# Fitting a minibinder to S-protein homolog 4

A protein surface made mostly of loops poses an awkward chemical problem. At this site on S-protein homolog 4, from *Arabidopsis thaliana*, greasy and aromatic side chains sit among charged groups and exposed backbone. A binder has to cover the former without stranding the latter away from water or a polar partner.

The target sequence: QVKPGSDLKWSTLKSVVTITNRLGDGSTLKLHCKSADDDLGLKILAPNGSWSFKFRPSIVPGVTLFFCHFTWPGQSKWFNIYDDDRDGVRMGIPCIYCIWDIGKYGPCRFSEIDDAFNICYDWNGNRRS

The starting design, a helical minibinder of 63 residues: ESEEEREKKERRLALILALVKVAVAAGGITEEELQEVLTHVENGEITPELARKALEIHERAMQ

Computed backbone of the complex, before any changes:
Amino acid sequence: QVKPGSDLKWSTLKSVVTITNRLGDGSTLKLHCKSADDDLGLKILAPNGSWSFKFRPSIVPGVTLFFCHFTWPGQSKWFNIYDDDRDGVRMGIPCIYCIWDIGKYGPCRFSEIDDAFNICYDWNGNRRS
Amino acid sequence: ESEEEREKKERRLALILALVKVAVAAGGITEEELQEVLTHVENGEITPELARKALEIHERAMQ
């Protein structure tokens, strides 16, 4: 059955992920992000350094996924930096500009509603307070 | 207005418009709600309160 909104170009909307090194101890953060179709390469972020990438989420809900490997001295962590089930406008706590601070205990995403990095996860992907 | 405040408003607006577009596509927004959101946007009132309203409309429309 044809879905309402065929004249809406949802799939043409670009989203932006920004990742900032907020480890807080002077360590350099290395990260390597990929999707099913893209390898975004190794990035090296000085303290408070940032890196961004743009993408168009799939028109199929729940499909677009970018996962990243984060390393710093003595640590190796993975996190889905964009997950359409969590971050997409159809299924989760939406962001178009998905802005992440990477701290030692996990990533926190910026809330455009609360003007704060209060959408926080542990390194197992569970929401934390 | 600082560059940071302008950029914040732009990001907030992008979220508001995306949420409203999804609600329109789902048929879950009234004409009155849509006009109210658009009036605030036209007046440059891109506030956290408007973003929360857009999110609430969106959550209702997706149920």

Every structure here, and every verdict on whether a swap helps, hurts or preserves binding, is computed rather than measured. Each variant is built on the best design so far, the working design, and compared with it.

## The middle of helix 1

The first variant is A18E+E36D+E59R. The binder's Ala18, in helix 1, rests against target Ile96, while its Glu36 (helix 2) and Glu59 (helix 3) have no steady partner. Here is the computed call: binding is flat.

Glu18 keeps target Ile96 and reaches Leu13 and Val89, but other contacts go, including binder Val22 with target Trp10. The other two positions stay unengaged. Gains and losses may cancel, and the swaps are dropped.

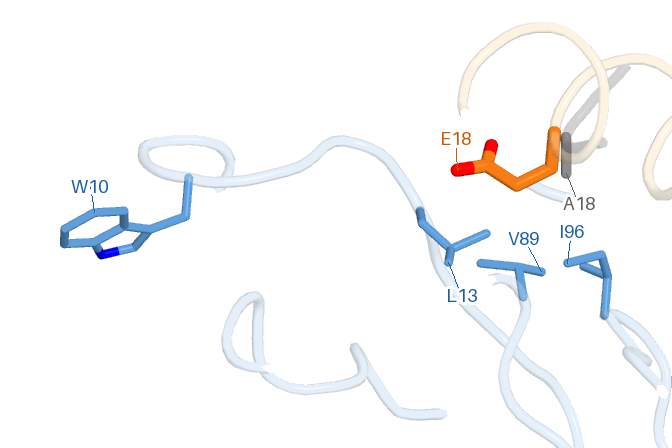
A18E, with the old side chain in gray, the new one in orange, and target Trp10, Leu13, Val89 and Ile96 in blue. Throughout, dashed lines are the polar contacts of just the one model drawn; the text counts only contacts that most of the models share.

L15I alters a helix 1 leucine lying against target Pro94 and Glu112. With the working design as the baseline, it sharply lowers predicted affinity.

Ile15 retains both partners and adds target Cys95, but the binder shifts and its Arg12 loses a salt bridge to target Asp115. Isoleucine branches closer to the backbone than leucine, a shape that probably fits poorly here. Leu15 stays.

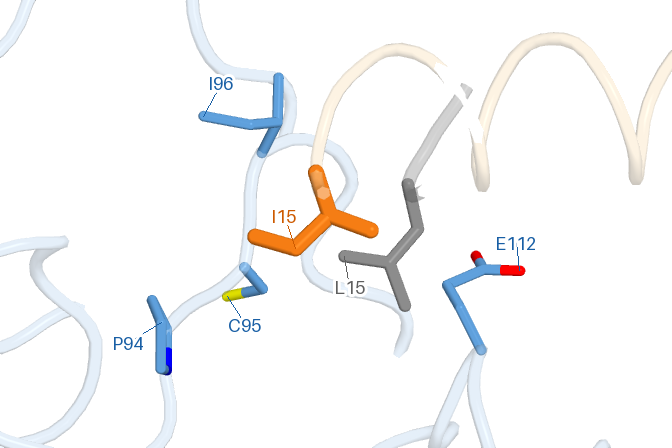
L15I beside target Pro94, Cys95, Ile96 and Glu112.

## Helix 3 and the target's acidic loop

The next change is P48R, at a helix 3 proline that only grazes target Ile113 and Asp115. The predicted outcome for binding is an improvement.

Arg48 hydrogen-bonds to the backbone of target Ile113 and leans on Asp115. Those contacts may help, but so may simply replacing proline, which constrains the binder's backbone. P48R joins the working design.

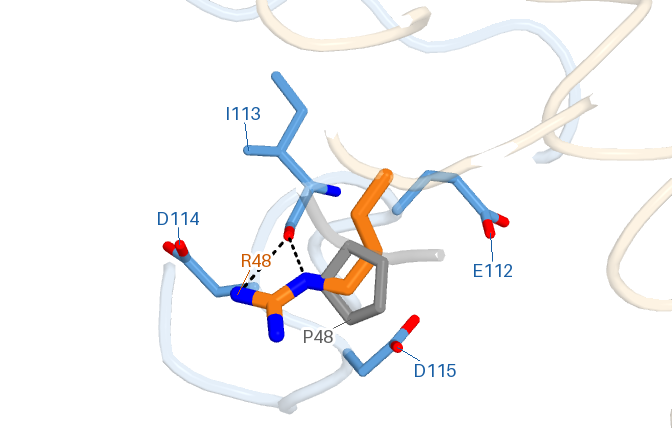
P48R beside the target loop from Glu112 to Asp115.

One turn along, R52K replaces an arginine that touches target Ile113. For this variant, modelled affinity holds steady.

Lys52 touches the same residue, suggesting that either long, positive side chain can serve. The working design keeps Arg52.

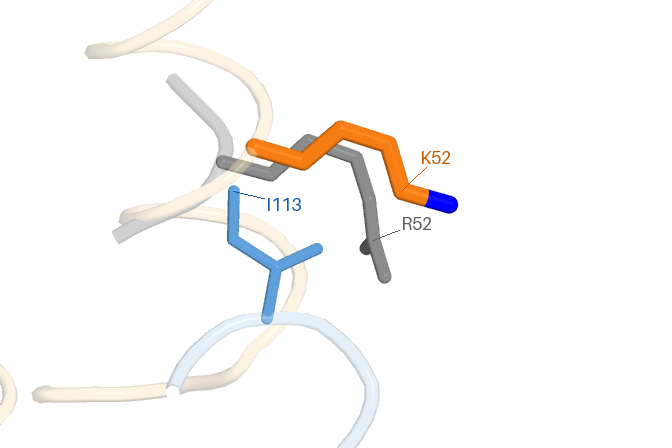
R52K next to target Ile113.

L55Y changes another helix 3 neighbor of target Ile113. The call for predicted binding is no real change.

Tyr55 holds that contact and extends to target Pro94. There seems to be room for a ring but little reward for it, and the swap is set aside.

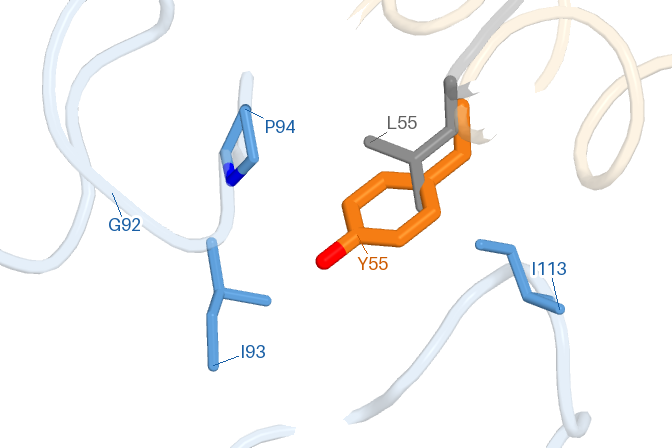
L55Y with target Gly92, Ile93, Pro94 and Ile113.

## Helix 2 and its neighbors

Q35D swaps a helix 2 glutamine that has no lasting contact with the target. Against the working design, it probably lowers predicted affinity.

Asp35 finds no partner either, so the contacts do not explain the result. Aspartate's weak tendency to form helices is one possible cause. Gln35 stays.

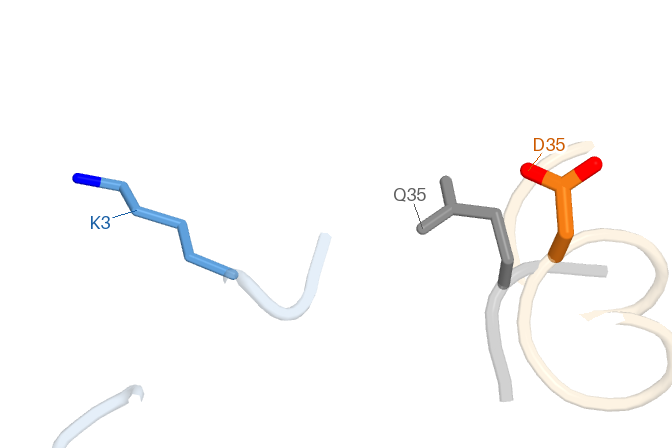
Q35D with target Lys3.

A18I+Q35Y+L55Y changes all three helices: Ala18 beside target Ile96, the unengaged Gln35, and Leu55 beside target Ile113. The expected outcome for binding is a decline.

Ile18 meets target Trp10, Val89 and Ile96, Tyr35 reaches target Gln1, and Tyr55 stays with target Ile113. However, binder Leu15 leaves target Pro94, and binder Arg48 loses its hold on the acidic loop. Added bulk may disturb the fit, though no single swap can be blamed. None is kept.

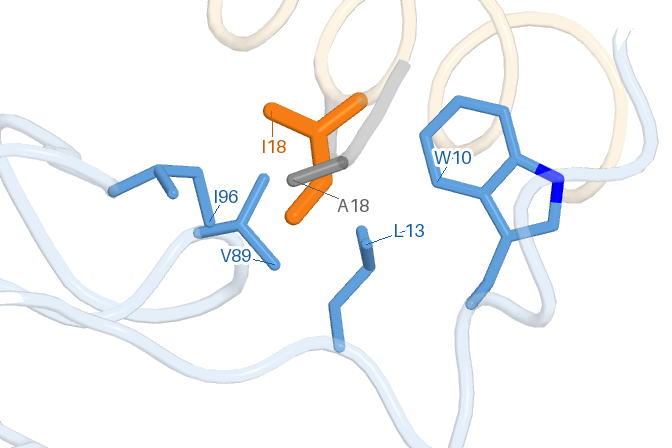
A18I among target Trp10, Leu13, Val89 and Ile96.

In R11H+L17V+L34M, only Arg11 starts with steady partners. From helix 1 it lies across the target's strand residues Tyr97 and Ile99 and forms a salt bridge with target Glu112. For this variant, predicted affinity declines steeply.

The binder can no longer be placed reliably, so there are no new contacts to interpret. Histidine is shorter than arginine and mostly uncharged, making it a plausible culprit, but Val17 in helix 1 or Met34 in helix 2 could also unsettle the binder's fold. All three are discarded.

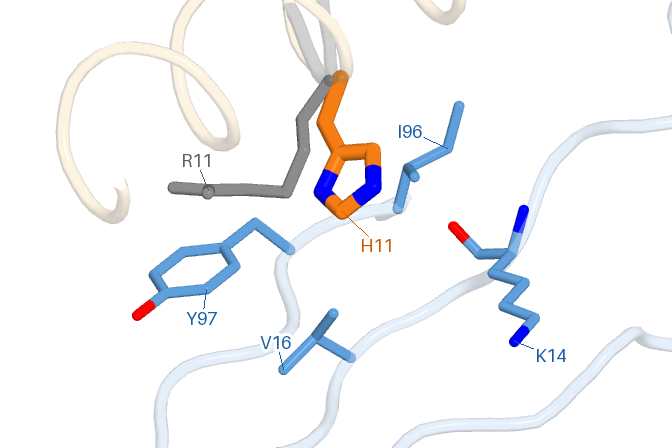
R11H, with the old binder laid onto the new pose, and target Lys14, Val16, Ile96 and Tyr97.

## From the target's Trp10 to its acidic loop

K21R+R48P+H58F replaces three residues that hydrogen-bond to the target's backbone: binder Lys21 to target Trp10, Arg48 to target Ile113, and His58 to target Val89. Here is the computed call: binding is far down.

All three bonds vanish. Arg21 merely brushes target Leu13, Pro48 hardly reaches the acidic loop, and Phe58 sits against target Val89 and Arg90. The lost bonds and the returning proline may share the blame. The working design is unchanged.

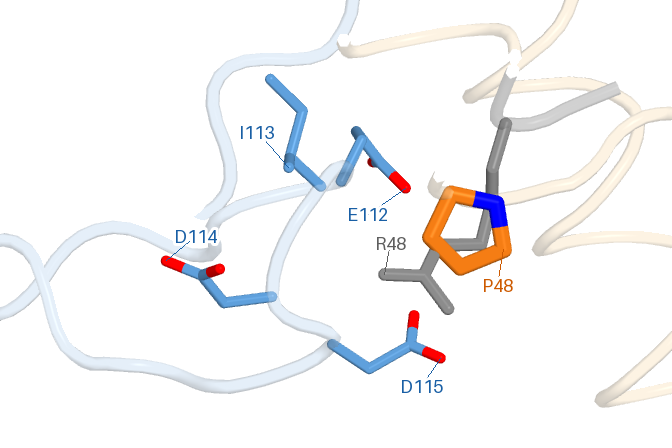
R48P alongside target Glu112, Ile113, Asp114 and Asp115.

K21M+A25E+H58Y revisits the binder's Lys21 and His58, with their backbone bonds, and includes Ala25, an unengaged position on helix 1. Relative to the working design, it slightly raises predicted affinity.

Met21 settles against target Leu8 and Trp10, and Glu25 forms a salt bridge with target Arg90. Tyr58 preserves the bond to target Val89, which phenylalanine cannot make, and also touches target Pro94. Each pairing makes chemical sense, but their contributions cannot be separated. All three are carried forward.

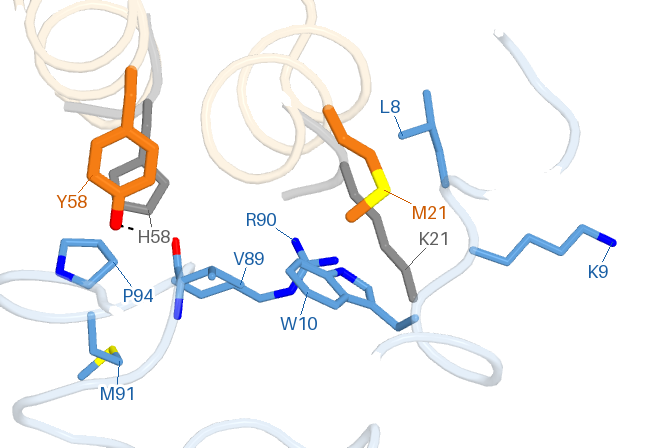
H58Y and K21M with target Leu8, Trp10, Val89, Arg90 and Pro94.

The next swap is R48I, at the arginine that bonds to target Ile113 and now touches target Asp114 and Asp115. The modelled outcome for binding is a slight improvement.

Ile48 only skims target Glu112 and Ile113, and the binder's Arg12 and Arg52 lose salt bridges, so the contacts offer little explanation. The earlier gain here may have owed more to removing proline than to arginine's hydrogen bond. Ile48 enters the working design.

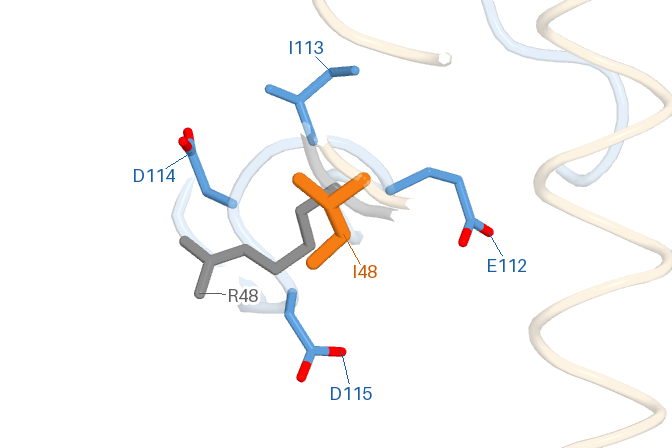
R48I near target Glu112, Ile113, Asp114 and Asp115.

## Along the face of helices 1 and 3

A14P+A51V+L55Y alters Ala14, which lies against target Ile96 and Tyr97, along with Ala51 and Leu55, both now in only faint contact with target Ile113. For this variant, predicted affinity improves.

Pro14 keeps alanine's partners, Val51 meets target Glu112, and Tyr55 rests on target Ile113. Binder Leu15 also gains target Ile96, and binder Ala18 gains target Trp10. Proline usually strains a helix, yet this combination seems to fit more snugly. L55Y alone was neutral earlier, so the gain may need one or both companions. All three are kept.

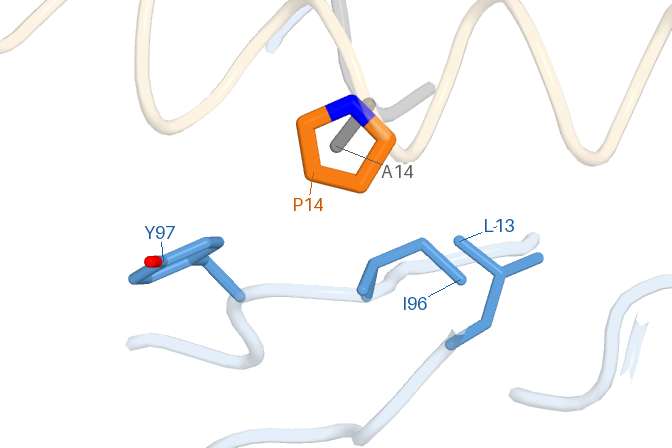
A14P beside target Leu13, Ile96 and Tyr97.

M21D puts a short, charged residue where methionine spans target Leu8, Lys9 and Trp10. The computed call is that binding stays about level.

Asp21 trades those contacts for a hydrogen bond to the backbone of target Gly5, while binder Leu17 picks up target Val2 and Pro4. These may offset the loss. Met21 stays.

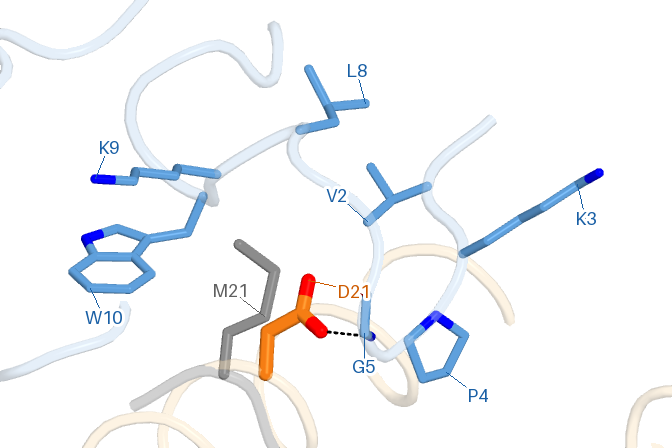
M21D with target Val2, Pro4, Gly5, Leu8, Lys9 and Trp10.

E10I replaces a helix 1 glutamate that scarcely reaches target Tyr97. It leaves predicted affinity at the working design's baseline.

Ile10 is just as peripheral, probably too distant for its greasiness to matter. The swap is not kept.

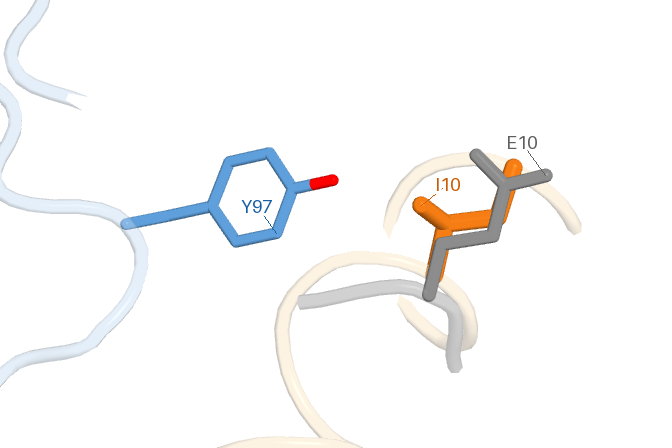
E10I near target Tyr97.

## The whole interface

The best design carries A14P+K21M+A25E+P48I+A51V+L55Y+H58Y. It is predicted to bind far better than the start, and its interface is modelled with confidence.

Its sequence: ESEEEREKKERRLPLILALVMVAVEAGGITEEELQEVLTHVENGEITIELVRKAYEIYERAMQ

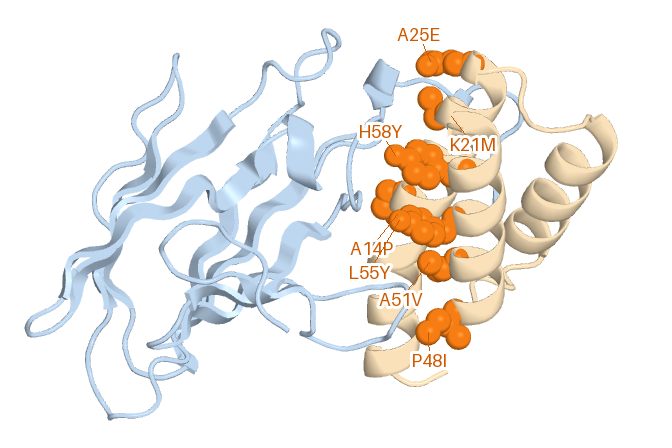
The final complex, with the target in pale blue, the binder in pale orange, and side chains that differ from the start as orange spheres.

The predictions favor a nonpolar center on the binder's helix 1. Leu15 and Leu19 cover target Pro94, a compact residue at 14 meets target Ile96 and Tyr97, and Ala18, Met21 and Val22 gather around target Trp10, though position 21 also tolerates aspartate. Matched charges flank this center, with Arg11 paired to target Glu112 and Glu25 to target Arg90.

On helix 3, they favor a ring at 58 that can hydrogen-bond to the backbone of target Val89. Along the target's acidic loop, the binder does well with isoleucine or arginine at 48, arginine or lysine at 52, and Val51 and Tyr55 in combination with Pro14.

The predictions argue against isoleucine at binder position 15, proline at 48 and probably aspartate at 35. On the weaker evidence of combined swaps, they also warn against replacing Arg11, putting a bulky branched residue at 18, or removing the hydrogen-bonding group at 58.